Designing an antibody Fv against 50S ribosomal protein L25

The target was 50S ribosomal protein L25 from Pirellulaceae, or possibly one domain of it: MIQRELPIKIVFTDAVTRPRKSNQHIKRVRVAGSEDSFPEELRLEADEIADGGTLTIEDLSLPGDLEVVDRRDRDPIITVEMPKKDKRPRHDHRDHDDDDD

The starting Fv, with its heavy (H:) and light (L:) chains each numbered sequentially, was: VH: DVQLQESGPSLVKPSQTLSLTCSVTGDSVTFGMSSWIRKFPGNRLEYMGFVLKSGNIFYNPSLKSRISITRDTSKNQYYLDLNSVTTEDTATYYCANQGLIYWGQGTLVTVSA VL: DIVLTQSPATLSVTPGNSVSLSCRASQSVGNNLHWYQQKSHESPRLLIKYADELESGIPSRFSGSGSGTDFTLSINSVETEDFGMYFCQQDYSSPATFGGGTKLEIK

This is the structural model for those sequences.
């Protein structure tokens, strides 16, 4: 039985626009199993959250019988913020445009 | 505030089965790795085996024919059975959780006729 | 099995002095080498993980170095609470194994 601490690499493919703001909360995890060779890194495809969202430990795909042993399934790995819509500065000025929106 | 406590007999006769319980409080027994380790007279430590959150179990090959580790998630406990013991199994037995970060106090088990 | 050989078996030191403890593996374990302290009548405590990473809550006078087969635990300015047993442990290859220990005692 072997353990390794492995980095998590976040992957956005060419099918999405790479988000401008994201926060990777977990960069490395401890992985255990009976496999003879471990990968050098864990790759987490994040296209589904490119426009906002969170991926957690349960979203990792691990080869063979490998398991993450130092995190909980629901622990967030990465959060991508939704793009903000263009807005006038709030209350830092008193004027609002028409509020028909 | 994870705490572990070993329980079981302190004296076992040769050829019998040594059975120990580890009670876990403050976290789930399914988090991380739940392990059994023993320390022989003379300060030699041996990693006996462990169970992962999935239920996958791994044993030290030196004990494979004699050891069994099981778990009861509803009681938040896991167990050690060591069959066919001899005086050479006399040791202090520890349970440890979350990859050897949290340890029980240890319980001395003497194997003697 | 990977054999971890710790030296010296016993190390006598006056508080305030610095010491280094050796752990040598029979074959490479990369950086999968961890250090534990065990004081009398206590359970082991993790000090250093992955050769050189200090565990949370462990005083900064403890440090680790090495990779492959040769590893060192260093204690700068030993304090009286540091006396006890020190063990190295590898989990690079199955089964995980411990070294035979070094006893740190007052001179």
């Amino acid at each position: 039985m072997i353990q390794r601490e492995l980095p998590i690499k976040i992957v956005f493919t060419d099918a999405v626009t790479r988000p401008r703001k994201s926060n990777q909360h977990i960069k490395r995890v401890r992985v255990a199993g009976s496999e003879d060779s471990f990968p050098e890194e864990l790759r987490l495809e994040a296209d589904e959250i490119a426009d906002g969202g969170t991926l957690t430990i349960e979203d990792l795909s691990l080869p063979g019988d490998l398991e993450v042993v130092d995190r909980r399934d629901r622990d967030p790995i990465i959060t991508v913020e939704m793009p903000k819509k263009d807005k006038r500065p709030r209350h830092d000025h008193r004027d609002h445009d028409d509020d028909d929106d | 505030d994870v705490q572990l406590q070993e329980s079981g007999p302190s004296l076992v006769k040769p050829s019998q089965t040594l059975s120990l319980t580890c009670s876990v409080t403050g976290d789930s027994v399914t988090f991380g790795m739940s392990s059994w380790i023993r320390k022989f007279p003379g300060n030699r430590l041996e990693y006996m085996g462990f169970v992962l959150k999935s239920g996958n179990i791994f044993y030290n090959p030196s004990l494979k024919s004699r050891i069994s580790i099981t778990r009861d998630t509803s009681k938040n406990q896991y167990y050690l059975d060591l069959n066919s013991v001899t005086t050479e199994d006399t040791a202090t037995y520890y349970c440890a959780n979350q990859g050897l970060i949290y340890w029980g106090q240890g319980t001395l088990v003497t194997v003697s006729a | 099995d990977i054999v971890l050989t710790q030296s010296p078996a016993t190390l006598s030191v006056t508080p305030g002095n610095s010491v280094s403890l050796s752990c040598r593996a029979s074959q490479s374990v990369g950086n999968n080498l961890h250090w534990y302290q065990q004081k009398s009548h206590e359970s082991p405590r993790l000090l250093i993980k992955y050769a050189d990473e200090l565990e949370s809550g462990i005083p900064s006078r403890f440090s680790g170095s090495g990779s492959g087969t040769d590893f060192t635990l260093s204690i700068n300015s030993v304090e009286t609470e540091d006396f006890g047993m020190y063990f190295c442990q590898q989990d690079y290859s199955s089964p995980a194994t411990f070294g035979g220990g070094t006893k740190l005692e007052i001179k």

All structures and binding outcomes described here were predicted by a model, and none was measured.

Trial 1. The edit H:Thr30→Ser removed a methyl group from a CDR-H1 residue that had no consistent contact with the target. The variant underperformed the starting design in silico. The serine only grazed target Asp73, and the pose shifted. L:Asp91 gained a salt bridge to target Arg30, but H:Phe31 came away from target Asp70 and Arg71, and H:Leu52 from target Ala32. That lost packing may have been the cost. The starting Fv remained the working design.

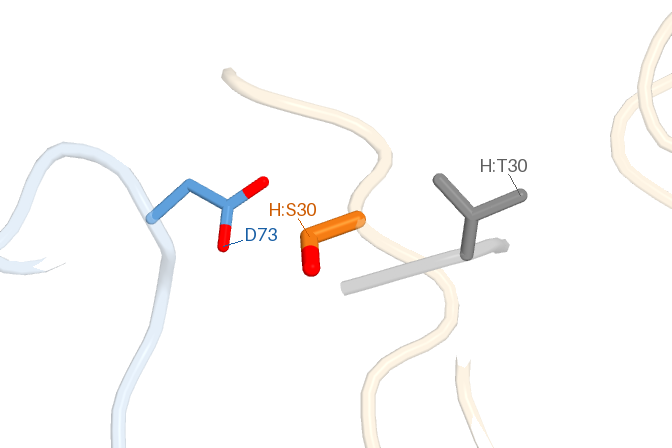
H:Thr30→Ser near target Asp73, with the old binder laid onto the new pose, the old side chain gray, the new one orange and target residues blue. Only one of the repeated predictions is pictured each time, with dashes for its possible hydrogen bonds; some don't hold up in repeat predictions, and the text doesn't count them.

Trial 2. H:Lys53→His/H:Phe58→Ser/L:Tyr50→His altered CDR-H2 and CDR-L2. On the target, whose residues carry no prefix, the lysine had paired with Asp73, the phenylalanine had covered Met1, Gly33 and Ser34, and the tyrosine had rested on Glu5 and Arg30. The combination was predicted to bind more weakly. L:His50 hydrogen-bonded to Glu5, but H:His53 only brushed Glu67 and H:Ser58 scarcely reached Met1. Losing the salt bridge and aromatic packing probably outweighed the new bond.

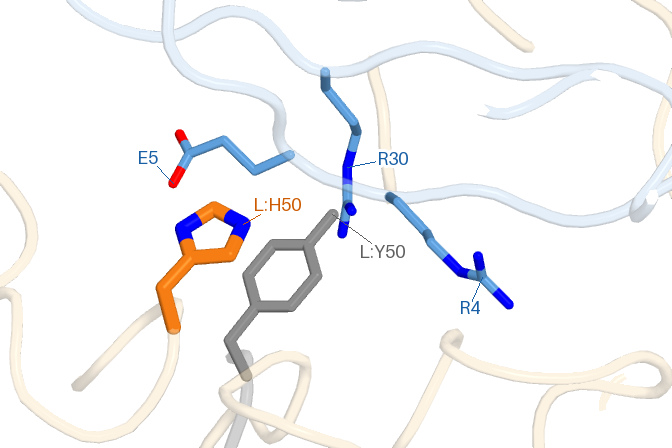
L:Tyr50→His with target Arg4, Glu5 and Arg30.

Trial 3. H:Lys53→Tyr/L:Ser93→Trp/L:Ser94→Phe put aromatic rings into CDR-H2 and CDR-L3. The lysine had bridged to Asp73, while L:Ser93 had skimmed Met1 and Ile2 and L:Ser94 had sat against Met1. This variant scored far below the working design. It could not be placed reliably on the target, so there were no contacts to interpret. Crowding around Met1 and loss of the charge pair were both plausible causes.

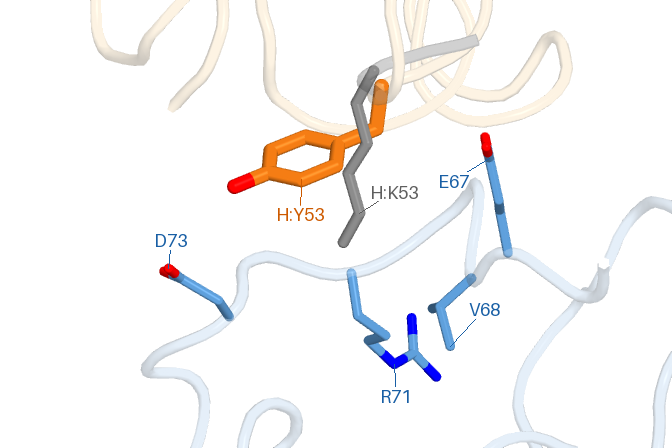
H:Lys53→Tyr with target Glu67, Val68, Arg71 and Asp73.

Trial 4. H:Asn56→Ser shortened a CDR-H2 side chain that had hydrogen-bonded to Glu67. The edit was expected to reduce affinity. Serine made only glancing contact with Met1, and in the shifted pose H:Phe31 left Asp70 and L:Asp91 lost its hydrogen bond to Gln3. In this background, the bond to Glu67 may have helped seat the binder.

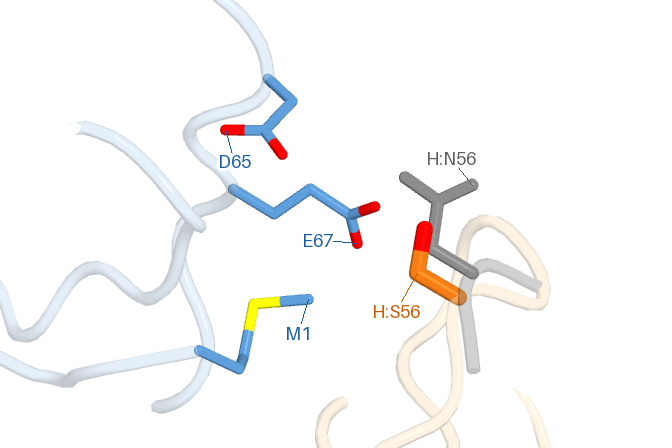
H:Asn56→Ser with target Met1, Asp65 and Glu67.

Trial 5. H:Phe31→Asp replaced a CDR-H1 ring that had lain across Asp70, Arg71 and Arg72. The result was expected to be a weaker binder. The aspartate still touched Arg72 but sat close to Asp73, the pose moved, and H:Asp27 lost its salt bridge to Arg72. Repulsion between the carboxylates, together with the smaller packing surface, was the likely reason.

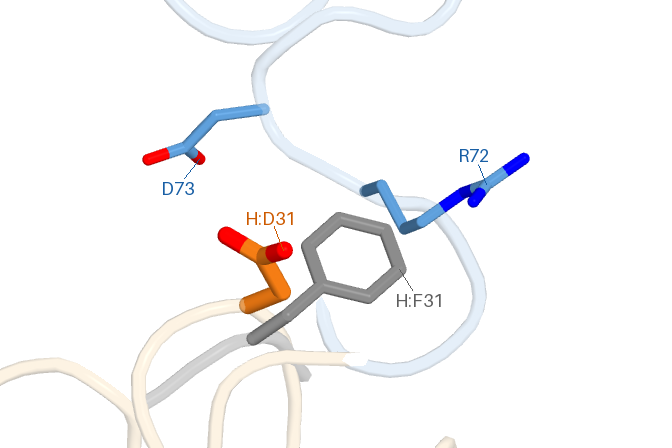
H:Phe31→Asp near target Arg72 and Asp73, with the old binder laid onto the new pose.

Trial 6. H:Asn56→Arg/H:Gly99→Ala/L:Glu53→Arg changed CDR-H2, CDR-H3 and CDR-L2. The asparagine had bonded to Glu67, the glycine had hardly reached Arg30, and the glutamate had faced the like charge of Glu5. This variant outperformed the starting Fv in silico and became the working design. In a shifted pose, H:Arg56 lay against Met1 and engaged Asp65 through a salt bridge and a hydrogen bond to its backbone. H:Ala99 nestled against Arg30, Val69 and Asp70. L:Arg53 paired with Glu5, although it also approached Arg28, and L:Asp91 paired with Arg30. Better charge matching and closer packing probably helped, but no single edit could be credited.

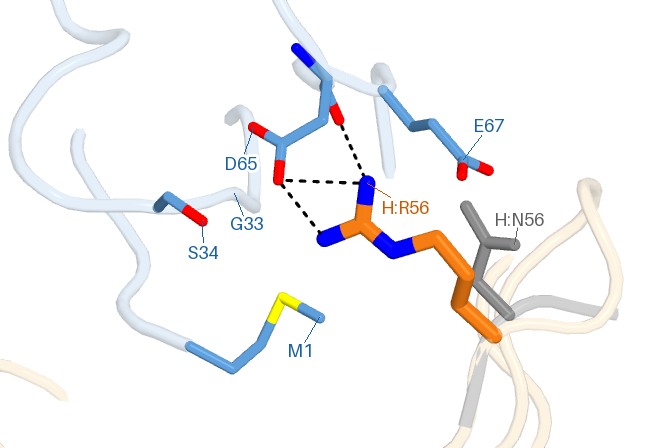
H:Asn56→Arg with target Met1, Gly33, Ser34, Asp65 and Glu67.

Trial 7. H:Val29→Ile/H:Ile57→Thr/H:Ala99→Gly changed two residues with no lasting target contact and removed the methyl group beside Arg30, Val69 and Asp70. The variant scored below the working design. H:Ile29 and H:Thr57 stayed off the target, and the restored glycine only grazed Val69. This suggested that the alanine's packing mattered, although indirect effects of the other edits could not be excluded.

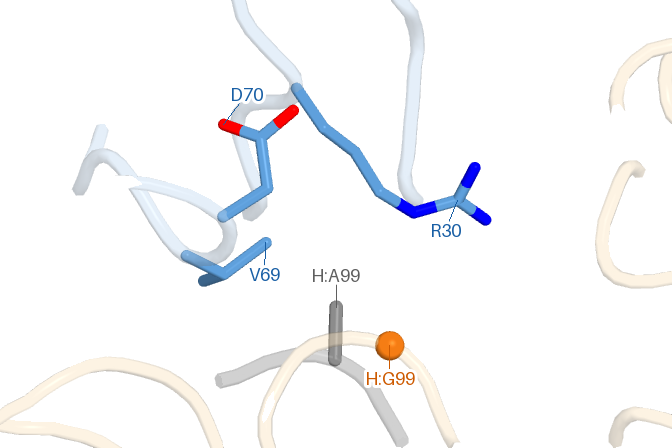
H:Ala99→Gly with target Arg30, Val69 and Asp70.

Trial 8. H:Gln98→Leu replaced a CDR-H3 residue that had leaned on Asp70 and Arg71 and hydrogen-bonded to the Asp70 backbone. The leucine variant was predicted to bind more tightly and was carried forward. It kept the packing without the hydrogen bond, and L:Asn32 also lost its bond to the Gln3 backbone. A nonpolar side chain may have suited this site because burying an amide carries a desolvation cost that hydrogen bonding does not always repay.

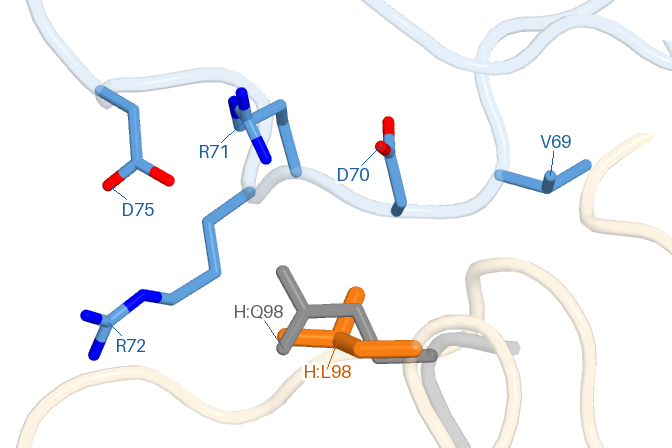
H:Gln98→Leu with target Val69, Asp70, Arg71, Arg72 and Asp75.

Trial 9. The edits were H:Thr30→Asp/H:Leu98→Pro/L:Tyr92→Phe. The threonine had brushed Arg72, the leucine had covered Asp70 and Arg71, and the CDR-L3 tyrosine had held Arg4 by packing and a backbone hydrogen bond. The set underperformed by a wide margin in silico. H:Asp30 made no stable contact, while L:Phe92 preserved the hold on Arg4. H:Pro98 contacted Val69 and Gln3 instead of the leucine's partners, and neighbouring H:Ala99 lost its main-chain hydrogen bond with Val69. Despite new hydrogen bonds elsewhere, distortion of CDR-H3 by proline seemed the likeliest cause, though it was not tested alone.

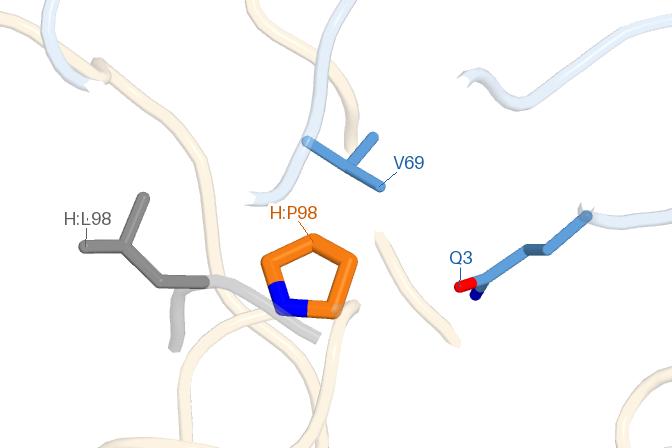
H:Leu98→Pro near target Gln3 and Val69, with the old binder laid onto the new pose.

Trial 10. H:Asp27→Tyr/H:Met33→Thr/H:Leu98→Ile altered CDR-H1 and CDR-H3. The aspartate had lightly touched Arg74, the methionine had rested on Gln3 and Val69, and the leucine on Asp70 and Arg71. The variant was expected to be a much weaker binder. No trustworthy pose emerged, so contacts could not explain the result. Threonine and isoleucine both branch close to the backbone and may have fitted these sites poorly.

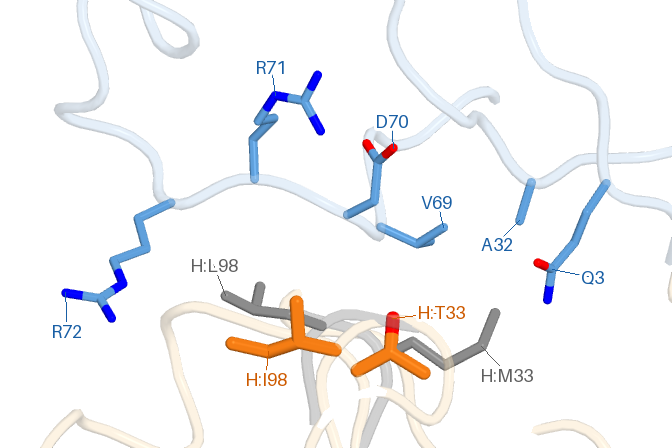
H:Leu98→Ile and H:Met33→Thr with target Gln3, Ala32 and Val69 through Arg72.

Trial 11. Next came H:Phe58→Tyr/L:Tyr50→His/L:Ser94→Asn. The phenylalanine by now had no regular partner, L:Tyr50 had touched Glu5 and hydrogen-bonded to Arg30, and the serine had bonded to the Met1 backbone. Together the edits were expected to enhance affinity, and all entered the working design. H:Tyr58 stayed off the target and L:Asn94 kept the bond to Met1. L:His50 retained the tyrosine's contacts and also packed against Arg30, as did L:His34, while L:Asn32 regained the Gln3 backbone. A closer fit around Arg30 was a plausible reason, but the same histidine edit had been part of the losing set in trial 2, and its own contribution remained uncertain.

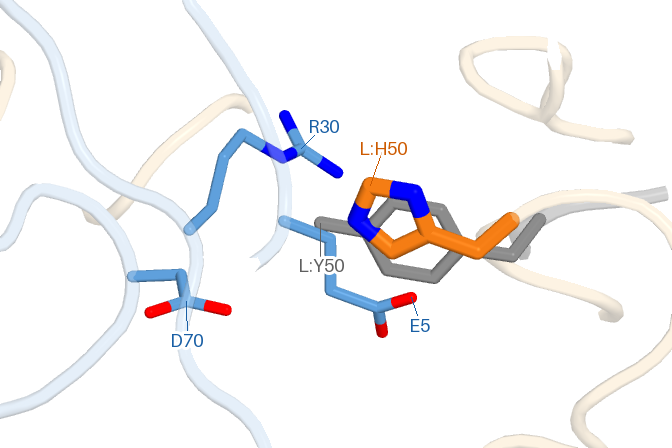
L:Tyr50→His with target Glu5, Arg30 and Asp70.

Trial 12. H:Arg56→Ser removed a side chain that had lain against Met1 and formed salt bridges with Asp65 and Glu67. Predicted affinity was essentially unchanged, and the working design kept its arginine. Serine only skimmed Met1, while a salt bridge appeared between H:Asp1 and Arg72. Either that compensated, or the arginine contributed less than its contacts suggested, as often happens with exposed salt bridges. Set beside trial 4, this implied that the position's importance depended on the rest of the interface.

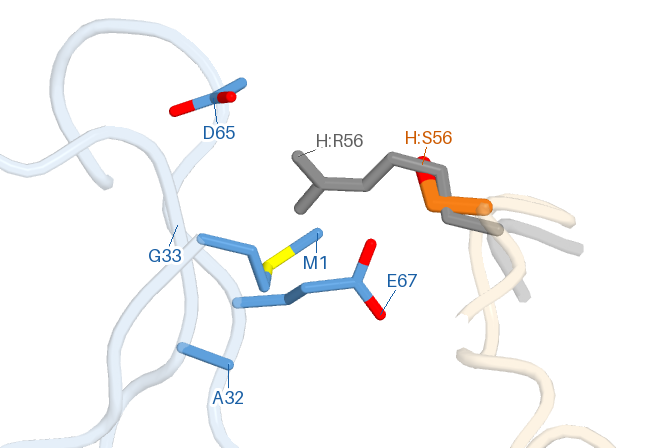
H:Arg56→Ser with target Met1, Ala32, Gly33, Asp65 and Glu67.

Trial 13. H:Ser54→Pro/H:Arg56→Pro/L:Asp91→Glu changed CDR-H2 and CDR-L3. The serine had made backbone and side-chain hydrogen bonds to Glu67, the arginine had engaged Met1, Asp65 and Glu67, and the aspartate had paired with Arg30. The variant was predicted to bind far more weakly. L:Glu91 kept the salt bridge and also reached Gln3, but H:Pro54 merely rested on Glu67 and H:Pro56 scarcely met it. Since the arginine had been dispensable in trial 12, the lost bonds at H:54 or proline strain in the loop were likelier causes. Proline has neither a backbone NH nor a hydroxyl to offer a carboxylate.

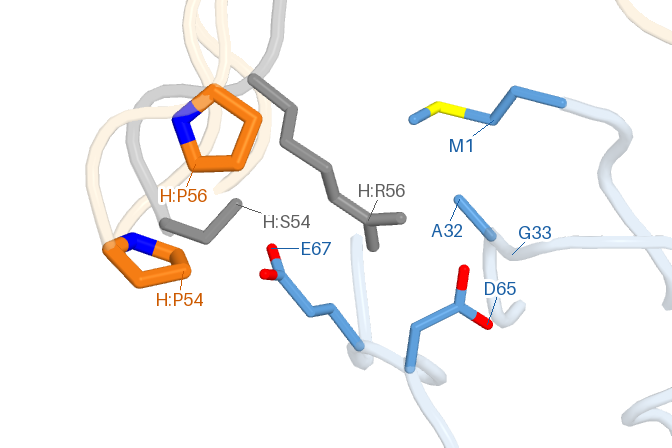
H:Arg56→Pro and H:Ser54→Pro with target Met1, Ala32, Gly33, Asp65 and Glu67.

Trial 14. In H:Met33→Leu/H:Ser34→Gln/L:Tyr92→Phe, the methionine had contacted Gln3 and Val69, the serine had lacked a target partner, and the tyrosine had held Arg4. The variant scored about level with the working design and was not adopted. H:Leu33 kept Val69 but not Gln3, H:Gln34 stayed clear of the target, and L:Phe92 reproduced the tyrosine's contacts. The hydroxyl therefore seemed unnecessary, which made its removal an unlikely cause of the drop in trial 9.

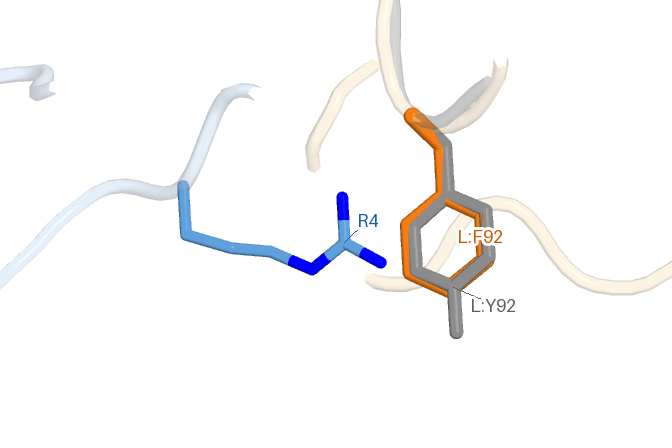
L:Tyr92→Phe with target Arg4.

Trial 15. H:Lys53→Arg exchanged the CDR-H2 residue that had paired with Asp73 and hydrogen-bonded through its backbone to Glu67. The two versions performed about equally in silico, and lysine stayed. Arginine made the same interactions, suggesting that either long, positive side chain could serve Asp73.

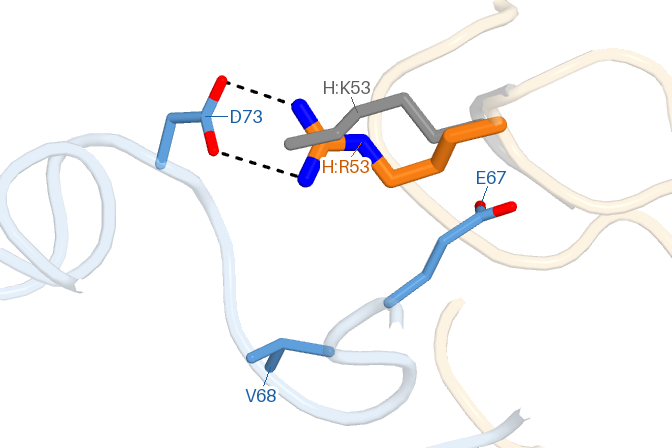
H:Lys53→Arg with target Glu67, Val68 and Asp73.

The best design overall came from trial 11 and carried H:Asn56→Arg/H:Phe58→Tyr/H:Gln98→Leu/H:Gly99→Ala/L:Tyr50→His/L:Glu53→Arg/L:Ser94→Asn. It was predicted to bind far more tightly than the starting Fv, with a confidently modelled interface. Its sequence was: VH: DVQLQESGPSLVKPSQTLSLTCSVTGDSVTFGMSSWIRKFPGNRLEYMGFVLKSGRIYYNPSLKSRISITRDTSKNQYYLDLNSVTTEDTATYYCANLALIYWGQGTLVTVSA VL: DIVLTQSPATLSVTPGNSVSLSCRASQSVGNNLHWYQQKSHESPRLLIKHADRLESGIPSRFSGSGSGTDFTLSINSVETEDFGMYFCQQDYSNPATFGGGTKLEIK

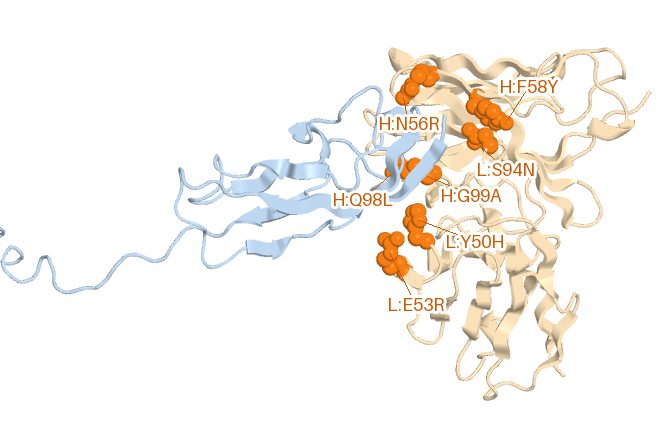
The whole final complex, with the target pale blue, the binder pale orange and side chains that differ from the start as orange spheres.

Against this target, the predictions favored nonpolar CDR-H3 packing along the loop from Val69 to Arg71. Leucine at H:98 was the only gain isolated by a single edit, while alanine at H:99 had indirect support. Nearby, methionine or leucine at H:33 covered Val69. The acidic Glu67 and Asp73 were best served by hydrogen-bond donors and positive charge in CDR-H2, with serine at H:54 and lysine or arginine at H:53. Arginine at H:56 reached Asp65, but serine did about as well in the final background.

On the light chain, the favored arrangement placed arginine at L:53 opposite Glu5 and surrounded Arg30 with L:His34, L:His50 and L:Asp91, although none of these was tested alone. Either tyrosine or phenylalanine at L:92 lay against Arg4, and Met1 met the hydrophobic H:Phe50 and H:Leu52 and a small polar residue at L:94. The predictions argued against serine at H:30 and against an acid at H:31, close to Asp73. The largest predicted losses came from combinations that put proline into the contacting heavy-chain loops, β-branched residues at H:33 and H:98, or bulky aromatics at H:53, L:93 and L:94.